# Fitting a nanobody to an acidic face of an acyl carrier protein

How do you cover a greasy surface when it is laced with negative charge? That is the problem at this site on an acyl carrier protein from Streptomycetaceae, where helices and loops set hydrophobic side chains among carboxylates. Burying the former generally pays, whereas stripping water from the latter is costly unless they find polar partners.

Target sequence: MDTGTHASTGTDTGTRSAPRTSADPQSGTGPGEAGRAERRTRIRDVAAAVFSADPAAVEAATDFEHDLDADSLLAVEFVVELEKALGVPLEVEQIPRLMSGLDRAYDEIARTAGW

Starting nanobody (VHH): QVQLVETGGGLVQPGGSLKLSCAASGSTISSYAVGWYRQAPGKQRELVATMRGGRPLISEDSVKGRFTISRDNAKNTVYLQMNSLKPEDTAVYYCNAIRLSDDGLVYWGQGTQVTVSS

Predicted complex (target, then binder):
């Protein structure tokens, strides 16, 4: 019971404490390691769904076209689904960078979004 | 290299229909991801519909069920059938073609104006 399981839910009742950086605990903490890892994982999961690939294969890929058999239509779908999932306006001209592995995709989205 | 020319735009009343054509030359359109985009005055260009092979893929919720993309490979042409048109559909409509083997270069047509007004 002490697992802190219920603590994960107690963000509201006594949760006034902390300095005010907690205005929005759900959106991640900004550019910290945890926020980056969370956003990167969301990008990975979108790629896995769009390219019908195992998340581990997405993690290992450095060229989604070659490594995940993604074609140009899937690349367009990836942009659309990323835009939906992350709320970041993306353009099809960004496809080459978005398709160059998770870290380059993160960097391109972060640059666009101001992360 | 592929060159794209859009035709079929015009003035239409709300509730009307138009069929846009995107004729390709210089390369076989079937090797590209093709799509229709639109840009209203003062707004960013947005994806309306895409197609691969003979399979349509619609990404813009506001046009779902009203617009249908199709392709005729023998004519090297992509179409956008637009039904139940609304004033908010007023825009310049562009087709594009993308092929990853071209370093992701995006080829655009010159656009065709669609105006929905009473």

Numbering is sequential along each chain, with no antibody scheme applied. All structures and effects on binding here are computed, and none is measured in the laboratory. Each round makes one mutation in the best design so far, beginning with the starting nanobody, which has no reliably predicted pose on the target.

## Round 1: L57K

Versus the starting design, the L57K variant in CDR2 is probably the weaker binder. Lysine might seem a natural partner for an acidic surface, but neither version docks convincingly, so no contact accounts for the loss. Leu57 stays.

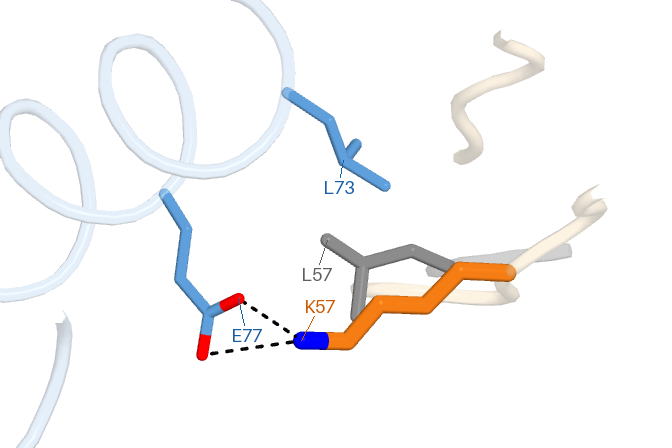
L57K beside the target's Leu73 and Glu77, with the old side chain in gray, the new one in orange and target residues in blue. Each close-up shows one of several predicted models, with close polar atoms joined by dashes; the discussion ignores those that don't recur across predictions.

## Round 2: R99M

Where R99M is made in CDR3, predicted affinity slips. Methionine removes a positive charge, which could matter near so many carboxylates, but with the pose still unsettled that is only a guess. We keep Arg99.

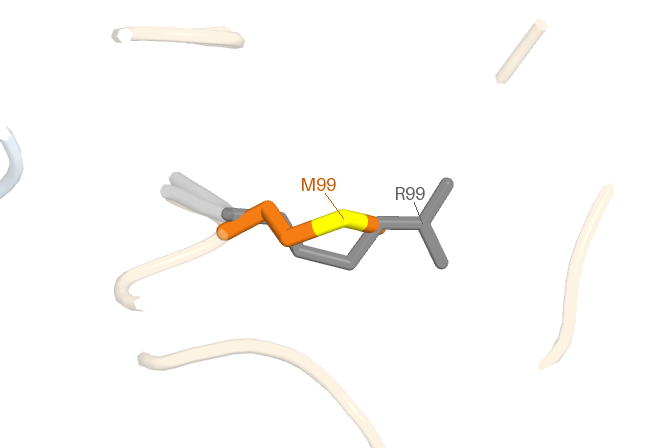
R99M, with the old binder laid onto the new pose and no target residue near enough to draw.

## Round 3: S101N

S101N, also in CDR3, appears in the model to impair binding. One small polar side chain gives way to a longer one, and there is no dependable complex in which to seek a cause. Ser101 remains.

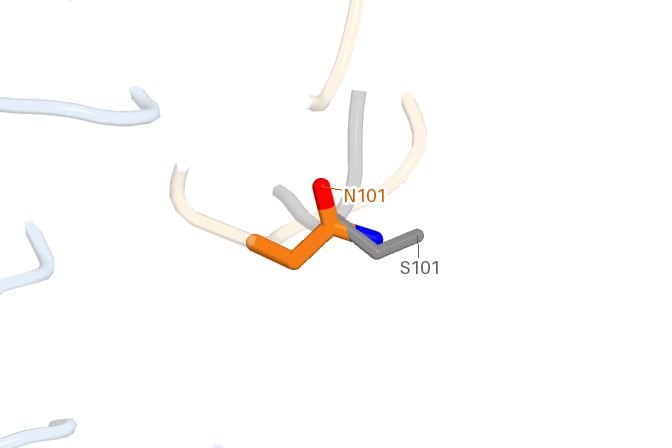
S101N, with the old binder superposed on the new pose and no target residue within drawing range.

## Round 4: L100F

The L100F variant is predicted to bind less strongly than the best design so far. The aromatic ring offers CDR3 more hydrophobic surface, yet the nanobody's placement remains uncertain. We stay with the starting sequence.

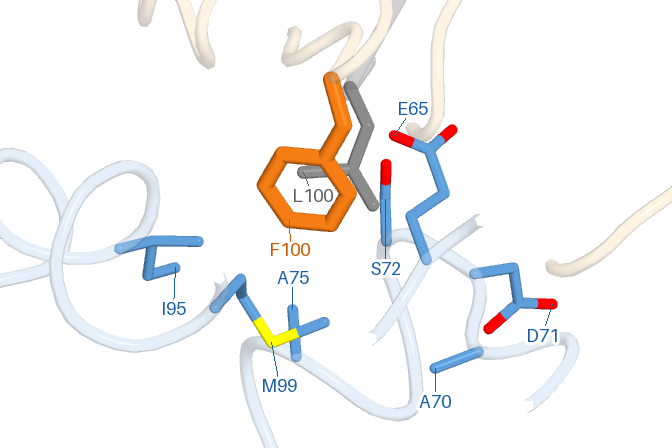
L100F with target residues including Glu65, Asp71, Ser72 and Ala75.

## Round 5: I98L

Versus the best design so far, the I98L variant is probably the stronger binder. A credible pose now emerges, with Leu98 of CDR3 resting against the target's Ser72, Val76 and Ile95. The two side chains are isomers, so I read this as a matter of shape: moving the branch away from the backbone may let it settle onto this largely hydrophobic patch. I98L is carried forward.

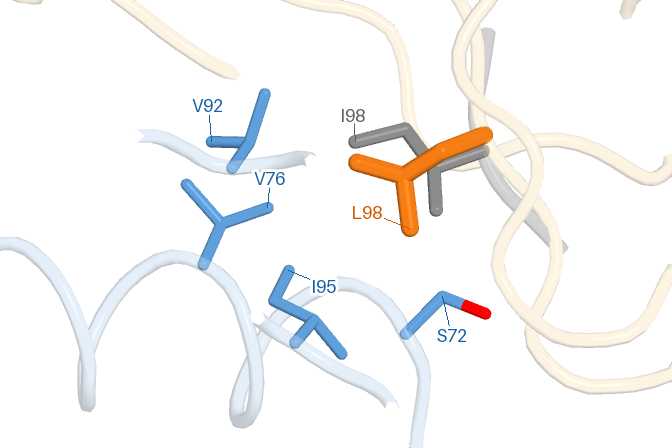
I98L with the target's Ser72, Val76, Val92 and Ile95.

## Round 6: G54S

Where G54S is made in CDR2, computed affinity climbs sharply. Neither glycine nor serine here touches the target consistently, so the effect looks indirect, perhaps through a less flexible loop.

The binder's Arg52 now lies against the target's Asp71, and its Arg55 forms a salt bridge to the same residue. The target's Ser72 trades a hydrogen bond with the binder's Leu100 backbone for one with its Ala33 backbone. G54S joins I98L.

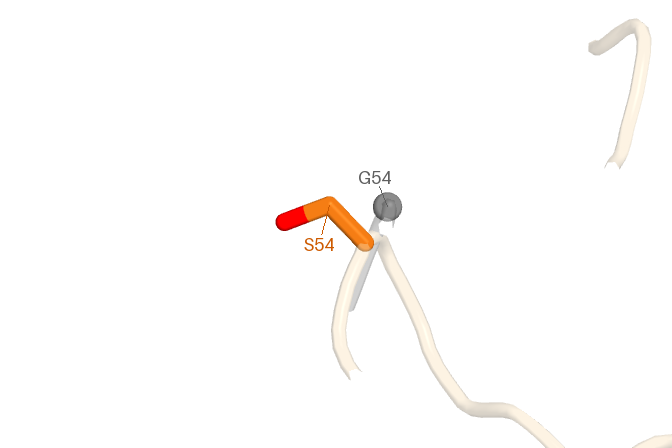
G54S, with no target residue close enough to draw.

## Round 7: Y32W

Y32W in CDR1 appears to impair modelled binding severely. Tyr32 only grazes the target's Ser72, yet with tryptophan the nanobody no longer docks reliably. So light a contact hardly explains this, though the larger ring may disturb the neighbouring loops. Tyr32 stays.

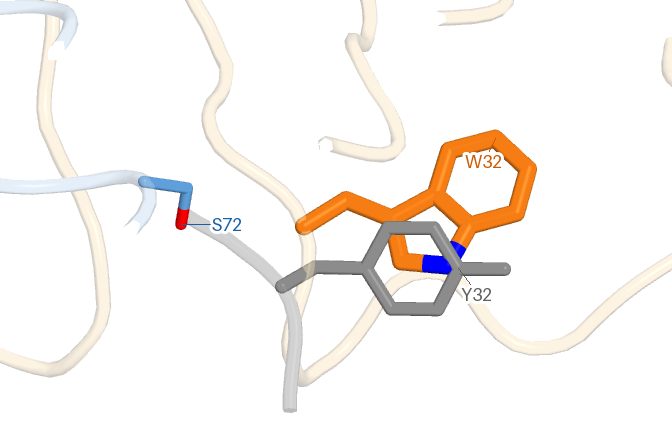
Y32W beside the target's Ser72.

## Round 8: A33H

The A33H variant is expected to bind far less strongly than the best design so far. Ala33 of CDR1 sits against the target's Ser72 and hydrogen-bonds to it through its own backbone. Such a close approach probably leaves no room for an imidazole, and the pose becomes uncertain. We keep the alanine.

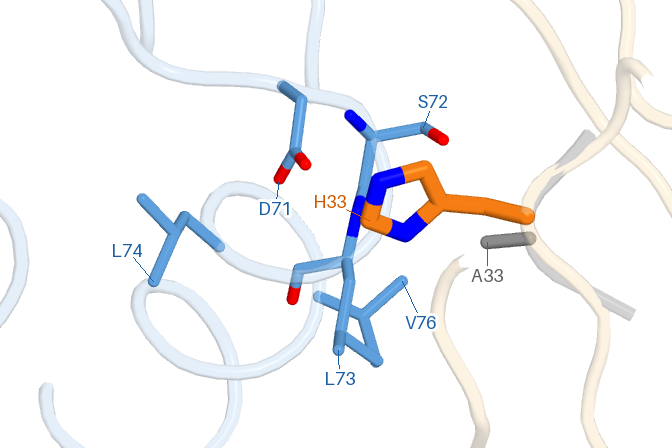
A33H laid onto the earlier design's pose, with the target's Asp71, Ser72, Leu73, Leu74 and Val76.

## Round 9: L98R

Versus the best design so far, the L98R variant is probably a much weaker binder. Leu98 by now contacts the target's Val76 and Val92, and arginine leaves no trustworthy pose. Valines offer a guanidinium nothing in return for its lost water, which suggests that local chemistry outweighs the target's overall acidity here. Leu98 is retained.

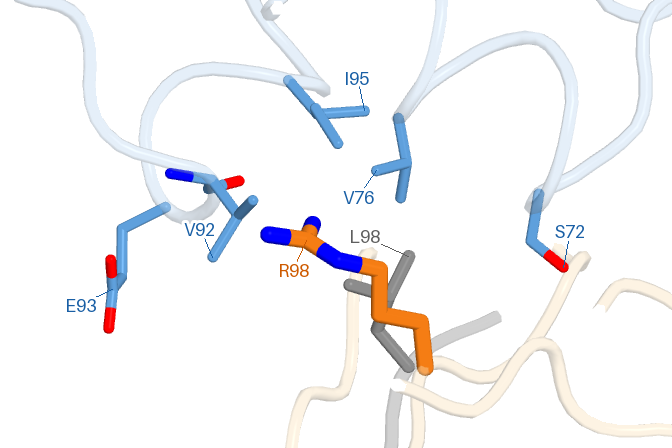
L98R laid onto the earlier design's pose, with the target's Ser72, Val76, Val92, Glu93 and Ile95.

## Round 10: N96L

Where N96L is made at the base of CDR3, predicted affinity falls steeply. Asn96 just brushes the target's Val92, so leucine might seem the better match, but the docking becomes unreliable. The contacts give no clear reason; the amide may help support the loop. Asn96 stays.

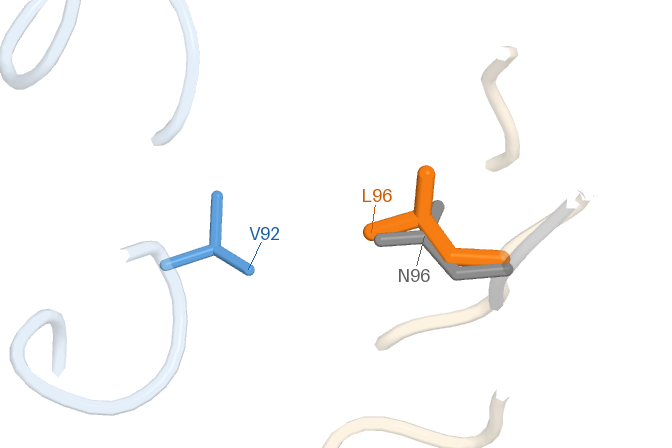
N96L placed on the earlier design's pose, beside the target's Val92.

## Round 11: L100Y

L100Y appears to impair binding badly in the prediction. Leu100 nestles against the target's Glu65, Asp71 and Ser72, whereas the tyrosine variant has no convincing pose. Taken with the earlier phenylalanine, this suggests that a rigid ring fits here less well than leucine, which we keep.

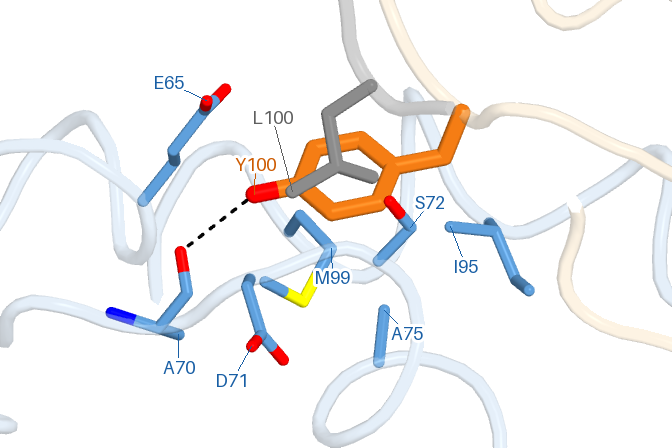
L100Y with target residues including Glu65, Asp71, Ser72 and Ala75.

## Round 12: R52E

The R52E variant is predicted to bind far more strongly than the best design so far. This is surprising, because Arg52 of CDR2 makes a salt bridge to the target's Asp71 and a hydrogen bond to its Ser72, and glutamate puts like charges close together.

But Glu52 hydrogen-bonds to the target's backbone at Ser72 and Leu73. They lie near the start of a helix, where free backbone NH groups typically welcome a carboxylate, and I suspect this outweighs the repulsion. The binder also shifts: framework Leu47 reaches the target's Val80, and the hydrogen bond with Ser72 returns from the Ala33 backbone to that of Leu100. R52E is carried forward with I98L and G54S.

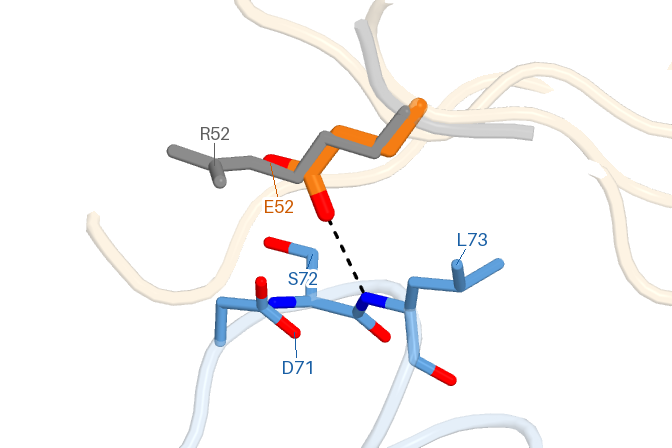
R52E with the target's Asp71, Ser72 and Leu73.

## Round 13: V106R

Versus the best design so far, the V106R variant in CDR3 is probably the weaker binder. Like valine, arginine lies against the target's Val92 and Glu93, but it gains no salt bridge.

The binder's Leu98 meanwhile leaves the target's Val76 and Val92 for Ser72. Its Leu100 picks up the target's Ala75, and its Trp108 picks up Val92, but these apparently do not repay the lost hydrophobic packing. Val106 stays.

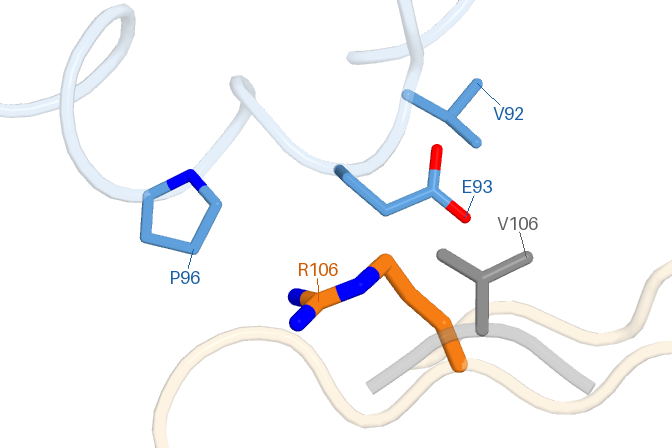
V106R with the target's Val92, Glu93 and Pro96.

## Round 14: S101G

Where S101G is made, predicted affinity is essentially preserved. Ser101 has no lasting contact, and glycine only skims the target's Glu65, while the binder's Leu98 and Leu100 add contacts with the target's Ser72 and Ala75, respectively. The serine side chain seems dispensable, but without a gain we keep it.

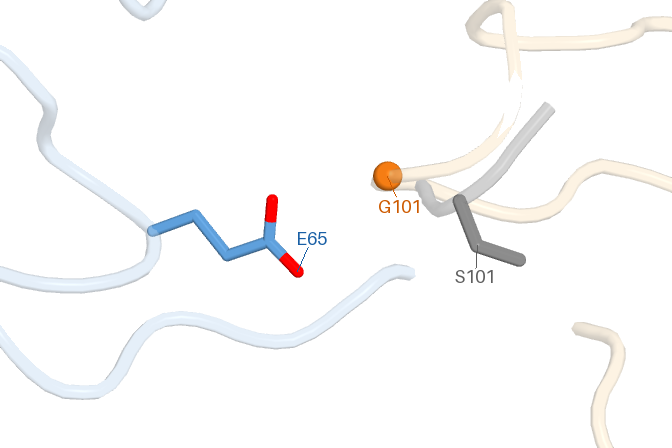
S101G beside the target's Glu65.

## Round 15: L100F

L100F, now made in a design with a defined pose, appears to impair computed binding. Phenylalanine keeps leucine's packing on the target's Glu65, Asp71 and Ser72 and extends to its Ala75 and Met99, while the binder's Glu52 also settles against Ser72. However, the hydrogen bond from the residue 100 backbone to Ser72 disappears. The ring may gain surface at the expense of backbone alignment, and Leu100 remains.

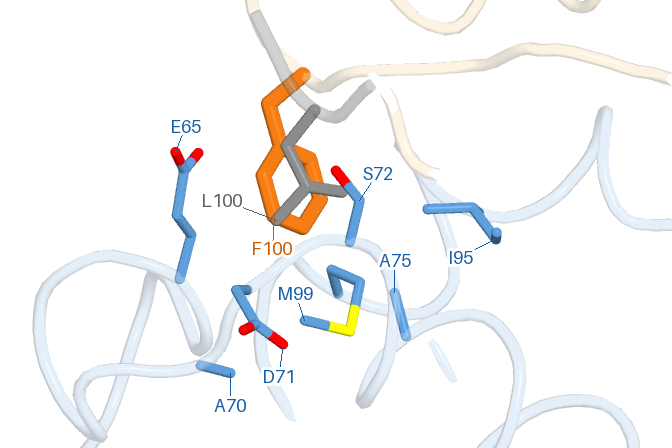
L100F with target residues including Glu65, Asp71, Ser72, Ala75 and Met99.

## Round 16: R55F

The R55F variant is expected to bind less strongly than the best design so far. Arg55 of CDR2 pairs with the target's Asp71 and leans on its Leu73. Phenylalanine forfeits the salt bridge and makes only glancing contact with Leu73. The positive charge may be especially useful with the binder's Glu52 so near Asp71, and we keep Arg55.

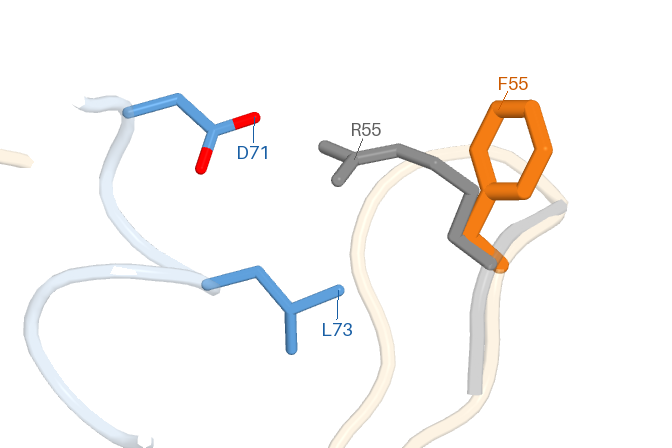
R55F with the target's Asp71 and Leu73.

## Round 17: L100Q

Versus the best design so far, the L100Q variant is probably the weaker binder. Glutamine preserves the backbone hydrogen bond to the target's Ser72, still touches Glu65 and Ser72, and adds a hydrogen bond to the target's Ala70 backbone. Yet packing on Asp71 is lost, as is the contact of framework Tyr37 with the target's Val92. The new bond presumably cannot make up for leucine's nonpolar fit, so Leu100 stays.

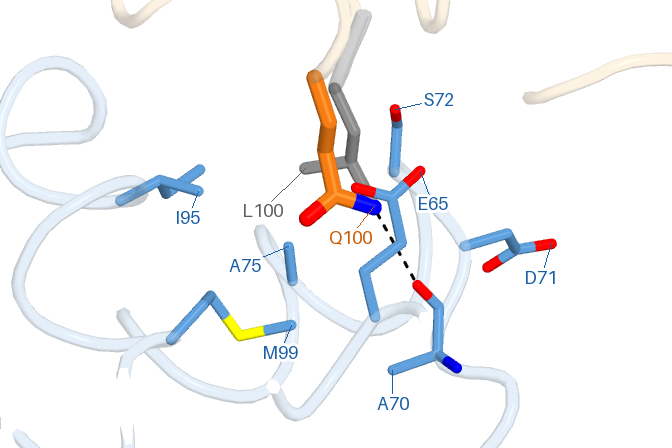
L100Q with target residues including Glu65, Ala70, Asp71 and Ser72.

## Round 18: L57F

Where L57F is made, modelled affinity holds about level. Leu57 covers the target's Val76 and Glu77; phenylalanine covers Glu77 and Val80, and the binder's Ser59 also reaches Val80. Exchanging one valine for another looks like an even trade, so Leu57 is kept.

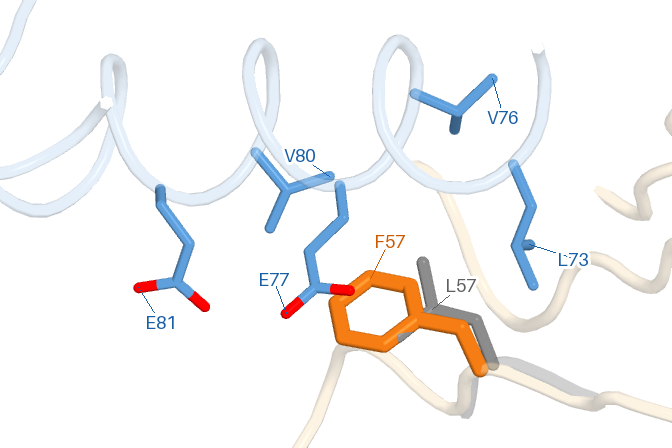
L57F with the target's Leu73, Val76, Glu77, Val80 and Glu81.

## The resulting design and what the target wants

The best design overall is the one from round 12, carrying R52E, G54S and I98L. It is predicted to bind far more strongly than the starting nanobody, with a well-defined interface.

Final sequence: QVQLVETGGGLVQPGGSLKLSCAASGSTISSYAVGWYRQAPGKQRELVATMEGSRPLISEDSVKGRFTISRDNAKNTVYLQMNSLKPEDTAVYYCNALRLSDDGLVYWGQGTQVTVSS

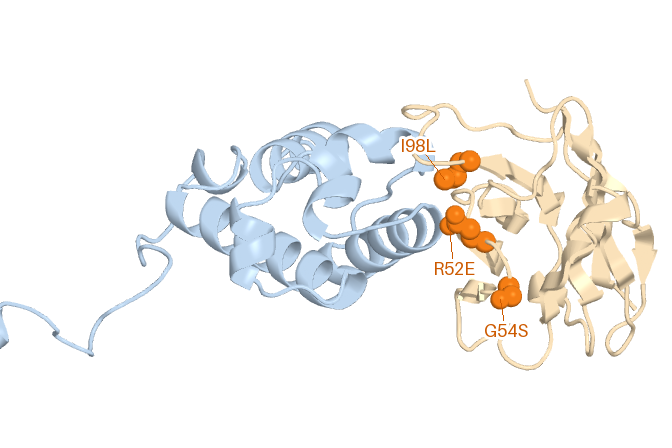
The whole final complex, with the target in pale blue, the binder in pale orange and side chains that differ from the start as orange spheres.

The predictions favor nonpolar cover for the target's valines. The binder's Leu98 spans Val76 and Val92, with Thr50 and Leu57 also on Val76, Tyr37 and Val106 on Val92, and Leu47 on Val80. Position 57 accepts phenylalanine as well as leucine. The framework adds hydrogen bonds from Gln44 and Trp108 to the target's Glu83 and Glu93, respectively, though neither is tested by mutation.

Around the target's Asp71, Ser72 and Leu73, the predictions favor precise placement. The binder does best with a carboxylate at 52 for the target's backbone, arginine at 55 for Asp71, a small residue at 33, and leucine at 100, whose backbone bonds to Ser72. Serine at 54 seems to help indirectly.

They disfavor bigger rings at binder positions 32 and 33, leucine at 96, asparagine at 101, methionine at 99, and aromatics or glutamine at 100. They also warn against adding positive charge merely because the target is acidic: lysine at 57 and arginine at 98 or 106 all lower predicted binding. A charge seems to earn its place here when it has a specific, well-positioned partner.